Interviewer: The target is a BMC domain-containing protein from Paenibacillus: MSSKQEALGMIETWGIPALIAAADAATKAADVRVMTYEMVDAGIVTLYLVGDVSSVQAAVDAGRSAAERVGKLLHTHVIARPDSQLRARLLGDSD

The starting antibody Fv, numbered sequentially along each chain, is: VH: QITLKESGPTLVKPTQTLTLTCTVSGFSLTSYVVHWIRQPPGKALEWLGVIYPGDYKRYNAAFMSRLTITKDNSKNQVVLTMNNMDPVDTATYYCARSEFLTPTFEYWGQGTLVTVSS VL: DIQMTQSPSSLSASVGDRVTITCKASQDIRYRLAWYQQKPGKAPKLLIYDASSRFTGVPDRFSGSGYGTDFTFTISSLQPEDIATYFCQQYYDTPRTFGQGTKLEIK

In silico complex, binder last:
């Protein structure tokens, strides 16, 4: 029995329409789960995705392209092996 | 406690406009999304549309020419307006809450039956 | 639109029986499928999401499986309170679409 750690993907956009387009494209491109989102300041939103690293990379790439077509993409990032404190913070905050 | 409740007329004549109000409690319309879904008697549920935080809306293409969804965050209300009603639009109308990006319907209102007849 | 086809349309079973309902999508929806229970005169209740994950408070006797186009919902040991209609729903694409339902009765 092996312990499999999920990679974490992040897509940050200005505005909800671009984030929805990113989430739609990301979840269609690969087997990832939407963990949560954050809204900071007026209109800046971040989508968090989890799955295996290759799936997360493909999903973030697709989400980036979709967000850019719809609105303003700010940042993307993939963490292949997020440390346990980061995973606990994001998962514990998702409810 | 999270609740949603539909209100409005239960009988509408053909060609008239239907207006239904969903009043929500226990959550903020600035944080969660509300959908409208209907169920014709004896038939499958039909998704009508959704309104997101920030007033972004998505509609089922089959209804979008006559469908409007609006909301008032301060009144905790989401409003469905459907023009040019026809007897085939007779259905139980539900409002439902989902997570922002996961459109599974975790909390539903009790529903209201709207009959469209002369 | 993605069509969701359930089978059977109705079924009758005894308390304690294992009940299986299937749902077929008209195209690949990966795991983006939910199952709902609807009792007469009531709104649906969410039971299963992401094909196999139980929603909070849902008894262990309810389970789901599948990926792609073919999905299965199972009640491992039928209880009297499980009389209802059961629906699948895809959330892979817009519009969200539902199966026509399976009416479950107890003998």

Designer: Every structure and every effect on binding here is a computational prediction, not a measurement.

Interviewer: Is heavy Thr102Val likely to strengthen binding?

Designer: No, it is predicted to be neutral, so the start remains the running best. In CDR-H3, threonine has no consistent target contact, and valine only grazes target Val34. Light Arg32 gains a hydrogen bond to the backbone of target Thr27, without evident benefit.

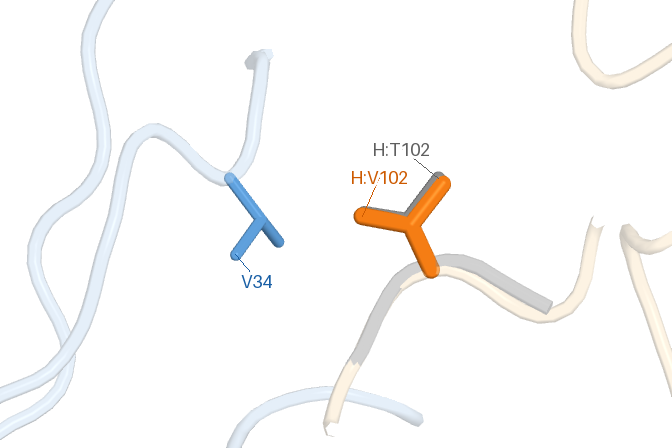
Heavy Thr102Val near target Val34, with the old side chain gray, the new one orange and target residues blue. Throughout, dashed lines are the polar contacts of just the one model drawn; only those that persist from model to model count as bonds in the text.

Interviewer: Is the light Arg32Leu variant worse at binding than the running best?

Designer: Yes, it is predicted to be far worse. This CDR-L1 arginine rests against target Thr27, and with leucine the antibody cannot be placed reliably. The site may need arginine's reach and polar tip.

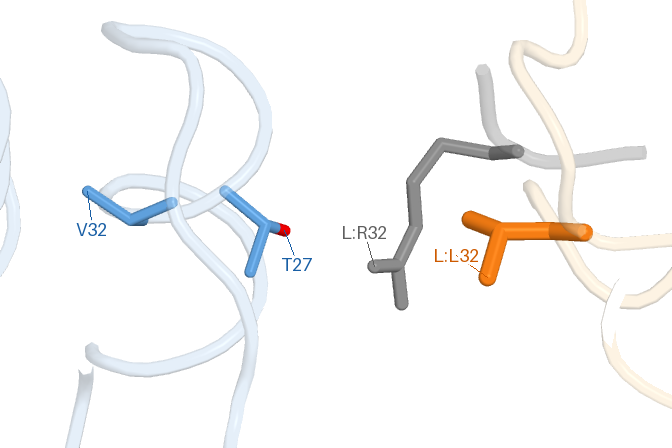
Light Arg32Leu beside target Thr27 and Val32.

Interviewer: What happens to binding if we go with light Arg30Asp?

Designer: Predicted binding gets much weaker. This CDR-L1 arginine forms a salt bridge with target Asp31, touches Ala30 and hydrogen-bonds to the Lys28 backbone. The variant has no dependable structure, but aspartate would plausibly repel target Asp31.

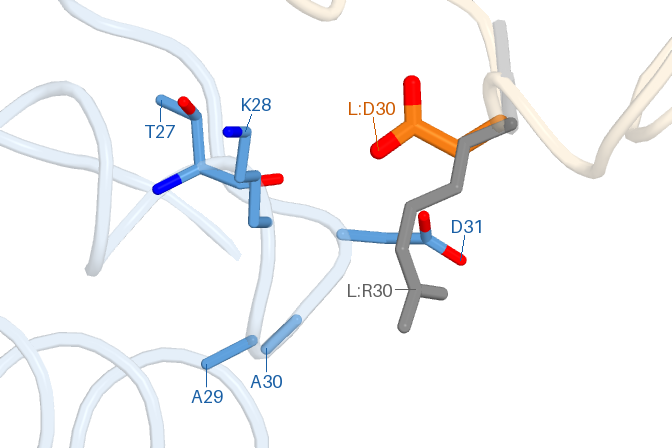
Light Arg30Asp overlaid on the earlier pose, with target Lys28, Ala30 and Asp31.

Interviewer: Does heavy Tyr56Asp/light Tyr92Phe impair binding?

Designer: Yes, modelled binding is severely impaired, and the complex becomes uncertain. Heavy Tyr56 in CDR-H2 covers target Ile16, Pro17 and Ile20, while light Tyr92 in CDR-L3 lies against target Lys28. A charge on that hydrophobic patch looks costly, though neither mutation is tested alone.

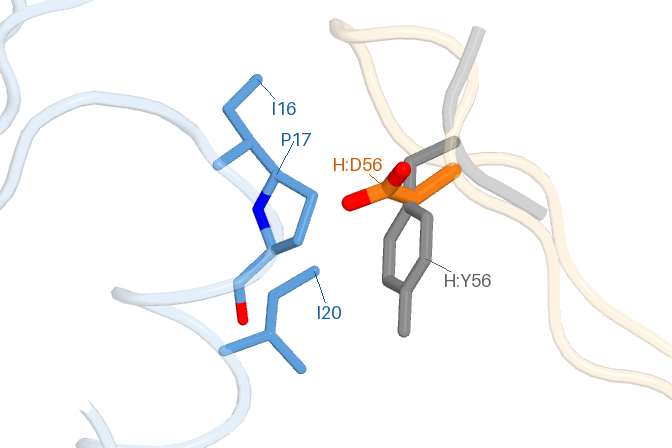
Heavy Tyr56Asp overlaid on the earlier pose, with target Ile16, Pro17 and Ile20.

Interviewer: Is heavy Thr104Ile likely to strengthen binding?

Designer: Yes, predicted binding improves, making this the running best. Neither residue at this CDR-H3 position keeps a contact with the target, so contacts don't explain the gain.

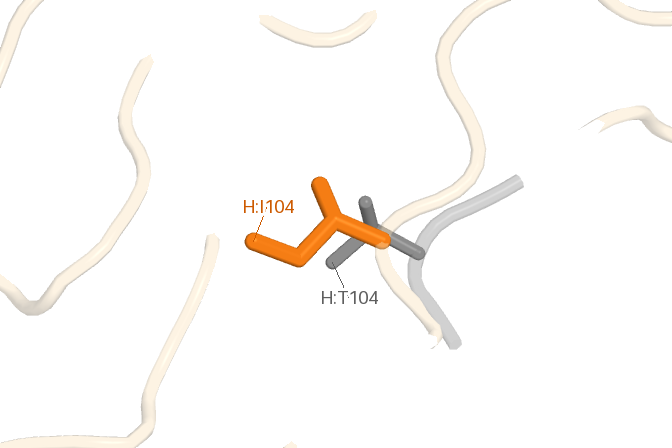
Heavy Thr104Ile, with no target residue close enough to draw.

Interviewer: Does the heavy Leu101Tyr variant bind worse than the running best?

Designer: Yes, far worse in the prediction. This CDR-H3 leucine nestles among target Leu19, Ile20, Ala23, Val34 and Leu47, and tyrosine leaves no convincing binding arrangement. Its larger, more polar side chain may fit that hydrophobic patch poorly in this design.

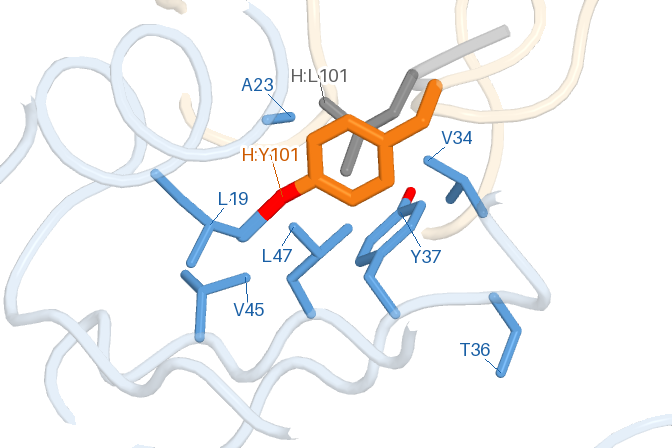
Heavy Leu101Tyr among target Leu19, Ala23, Val34 and Leu47.

Interviewer: What happens with heavy Ser31Trp/heavy Leu101Tyr?

Designer: Predicted binding improves, and both mutations are kept. In CDR-H1, serine's backbone hydrogen bond to target Tyr37 gives way to tryptophan packing against that residue. Heavy Tyr101 retains only target Val34 from leucine's contacts. Elsewhere, heavy Arg58 gains a salt bridge to target Asp24, heavy Phe100 reaches target Ile20, and light Arg32 bonds to the target Thr27 backbone. Light Asp93 also escapes the like charge of target Asp24. Since tyrosine alone fares badly, tryptophan seems to change how it is accommodated.

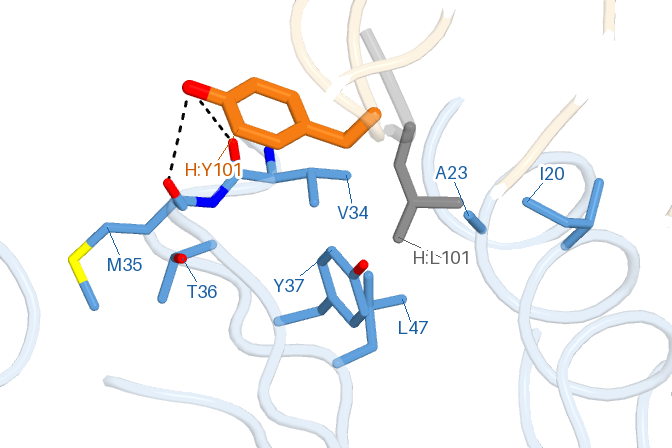
Heavy Leu101Tyr with target Ile20, Ala23, Val34 and Tyr37.

Interviewer: Does heavy Phe100Tyr/light Asp93Gln impair binding?

Designer: Yes, predicted binding falls sharply, with no trustworthy complex. Heavy Phe100 in CDR-H3 contacts target Ile16, Leu19, Ile20 and Tyr37, and light Asp93 in CDR-L3 forms a salt bridge with target Lys28. Burying a hydroxyl, losing the charge pair, or both could be responsible.

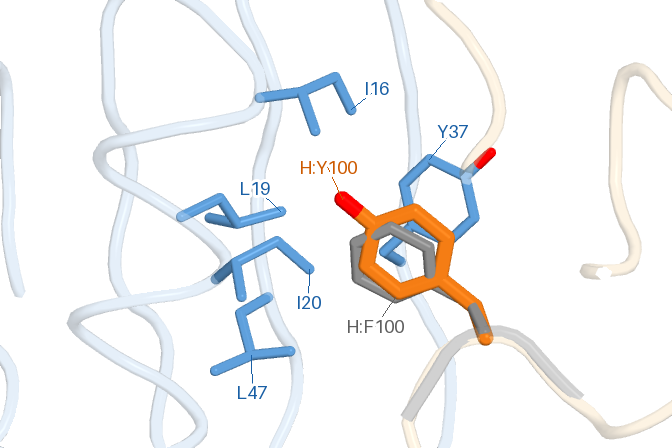
Heavy Phe100Tyr overlaid on the earlier pose, with target Ile16, Leu19, Ile20 and Tyr37.

Interviewer: Is light Tyr31Phe likely to strengthen binding?

Designer: Yes, that is the prediction, and it joins the running best. This CDR-L1 ring loses its hydrogen bond to the target Val32 backbone, but stays against Asp31 and adds Arg33. Heavy Trp31 also gains a backbone hydrogen bond to target Tyr37 and contact with Met39. Ring packing apparently matters more here than the hydroxyl.

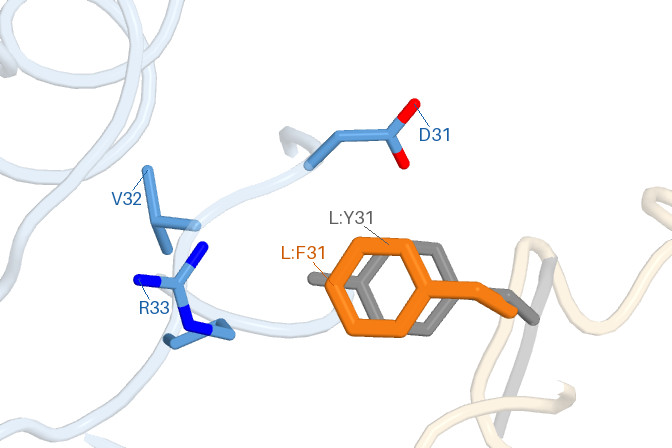
Light Tyr31Phe beside target Asp31, Val32 and Arg33.

Interviewer: Is the heavy Tyr52Thr variant worse at binding than the running best?

Designer: Yes, it is computed to be much worse. Both residues touch target Ile20 from CDR-H2, so the contacts alone don't explain it. Small threonine may cover that hydrophobic side chain less fully.

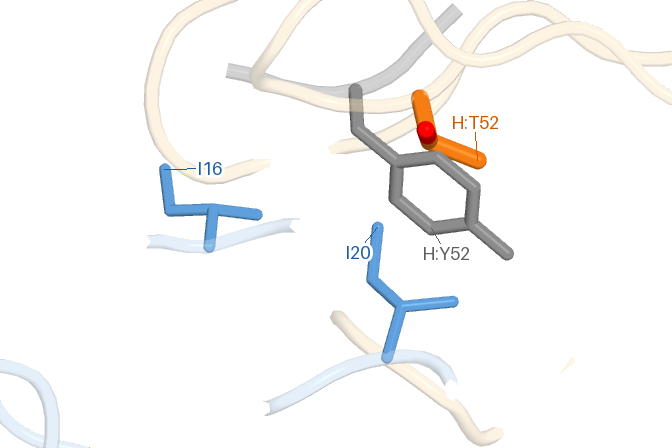
Heavy Tyr52Thr near target Ile16 and Ile20.

Interviewer: What happens if we go with light Arg30Lys/light Arg32Met?

Designer: Binding is expected to get far weaker, and the antibody's placement is unresolved. Light Arg30 pairs with target Asp31 and hydrogen-bonds to the target backbone at Lys28 and Ala29, while light Arg32 bonds to it at Thr27, Ala30 and Val32. Lysine keeps the charge but has fewer donor groups, and methionine's side chain has none, so together they probably cannot sustain this network.

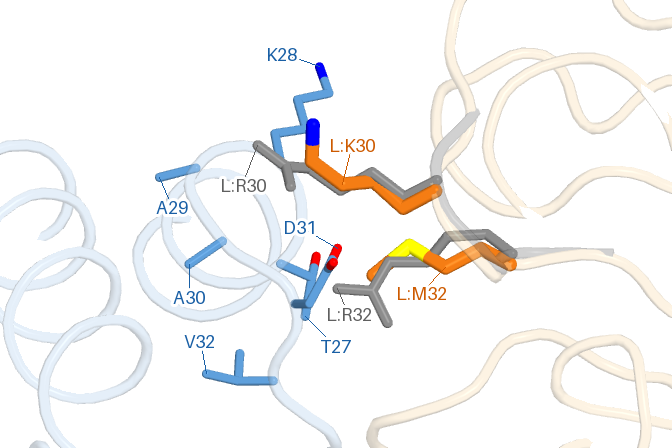
Light Arg30Lys/light Arg32Met overlaid on the earlier pose, along target Thr27 through Val32.

Interviewer: Does light Phe31Ser/light Asp93Glu impair binding?

Designer: Yes, the predicted loss is large, and no clear pose emerges. Serine removes the ring lying against target Asp31 and Arg33, while glutamate lengthens the side chain paired with target Lys28. Either could be the cause.

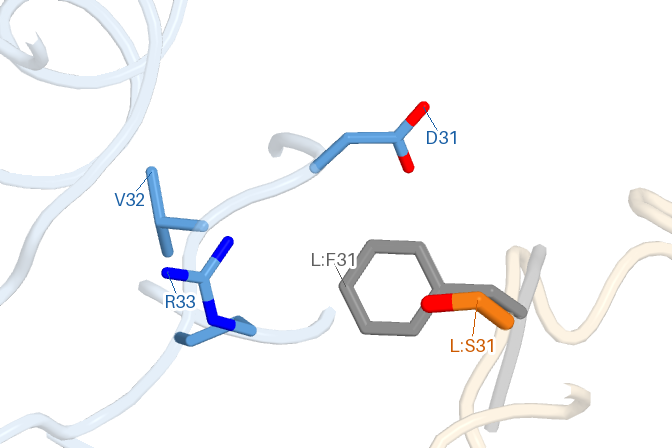
Light Phe31Ser overlaid on the earlier pose, with target Asp31, Val32 and Arg33.

Interviewer: Is heavy Gly54Ile/heavy Arg58Leu likely to strengthen binding?

Designer: No, it is predicted to weaken it. In CDR-H2, isoleucine reaches target Ile16 and Met39 where glycine has no stable contact, and leucine, like arginine, only brushes target Ile20. Heavy Phe100 also gains target Leu47. These added contacts don't account for the decline.

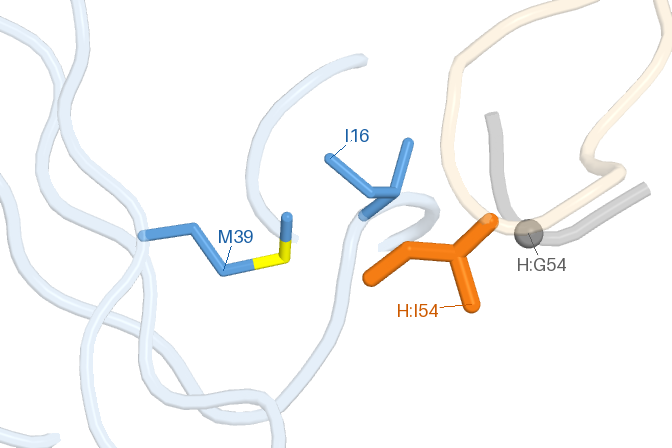
Heavy Gly54Ile beside target Ile16 and Met39.

Interviewer: Does the heavy Arg58Ile/heavy Thr102Val variant bind worse than the running best?

Designer: No, it is predicted to bind better, and both mutations carry forward. Isoleucine skims target Ile20 much as arginine does, while valine turns threonine's glancing contact with target Val34 into hydrophobic packing. Heavy Phe100 gains target Leu47, though heavy Trp31 loses target Met39 and heavy Tyr101 loses target Val34. Valine alone is neutral in the starting design, so the gain may come from isoleucine, the pairing or the changed surroundings.

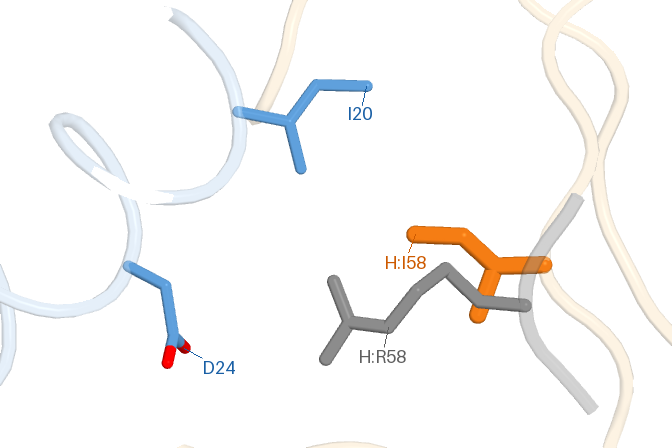
Heavy Arg58Ile near target Ile20 and Asp24.

Interviewer: What happens to binding with heavy Phe100Tyr/light Tyr92Asn?

Designer: Modelled binding gets much weaker, with no reliable arrangement. Tyrosine brings a hydroxyl toward target Ile16, Leu19, Ile20, Tyr37 and Leu47, and asparagine removes the ring against target Lys28. Both trials containing heavy Phe100Tyr fare badly, which casts suspicion on it without isolating it.

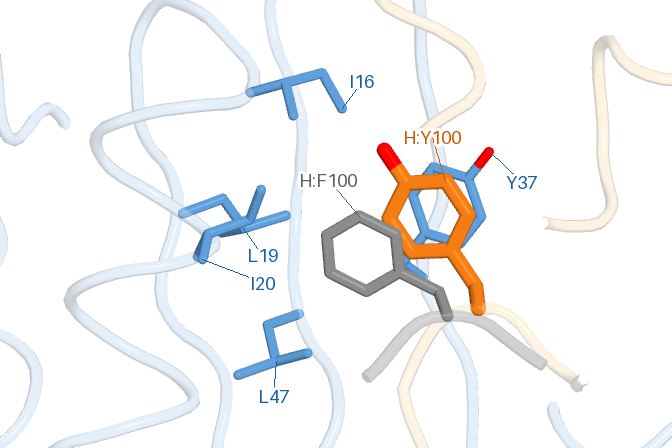
Heavy Phe100Tyr overlaid on the earlier pose, with target Ile16, Leu19, Ile20, Tyr37 and Leu47.

Interviewer: Which design is best overall?

Designer: The one carrying heavy Ser31Trp/Arg58Ile/Leu101Tyr/Thr102Val/Thr104Ile and light Tyr31Phe. It has a confidently modelled interface and is predicted to bind far better than the start: VH: QITLKESGPTLVKPTQTLTLTCTVSGFSLTWYVVHWIRQPPGKALEWLGVIYPGDYKIYNAAFMSRLTITKDNSKNQVVLTMNNMDPVDTATYYCARSEFYVPIFEYWGQGTLVTVSS VL: DIQMTQSPSSLSASVGDRVTITCKASQDIRFRLAWYQQKPGKAPKLLIYDASSRFTGVPDRFSGSGYGTDFTFTISSLQPEDIATYFCQQYYDTPRTFGQGTKLEIK

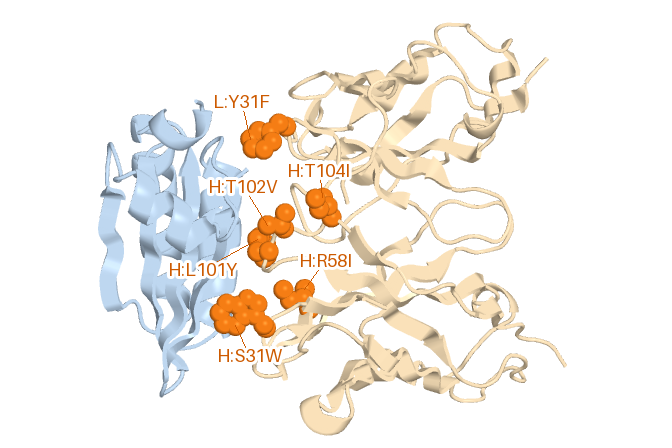
The final complex, with the target pale blue, the binder pale orange and the changed side chains as orange spheres.

Interviewer: What does this target want from a binder?

Designer: The predictions favor aromatic cover over the target's hydrophobic face around Ile16, Ile20 and Tyr37, supplied by heavy Trp31, Tyr52, Tyr56 and Phe100, with heavy Val102 against target Val34. Heavy Tyr101, which ends up against target Ile20 and Ala23 and hydrogen-bonded to Asp24, is favored only alongside heavy Trp31. Heavy Ile104 helps without a lasting contact.

Along target Thr27 to Arg33, they favor light Arg30 and Arg32 for backbone hydrogen bonds and the salt bridge to target Asp31, with phenylalanine between them. Light Tyr92 and Asp93 hold target Lys28, though neither is changed alone, and the untested framework residue light Tyr67 bonds to target Asp31.

They argue against replacing those arginines or shrinking heavy Tyr52 and, less certainly, against removing other contacting rings or adding polarity at heavy positions 56 and 100.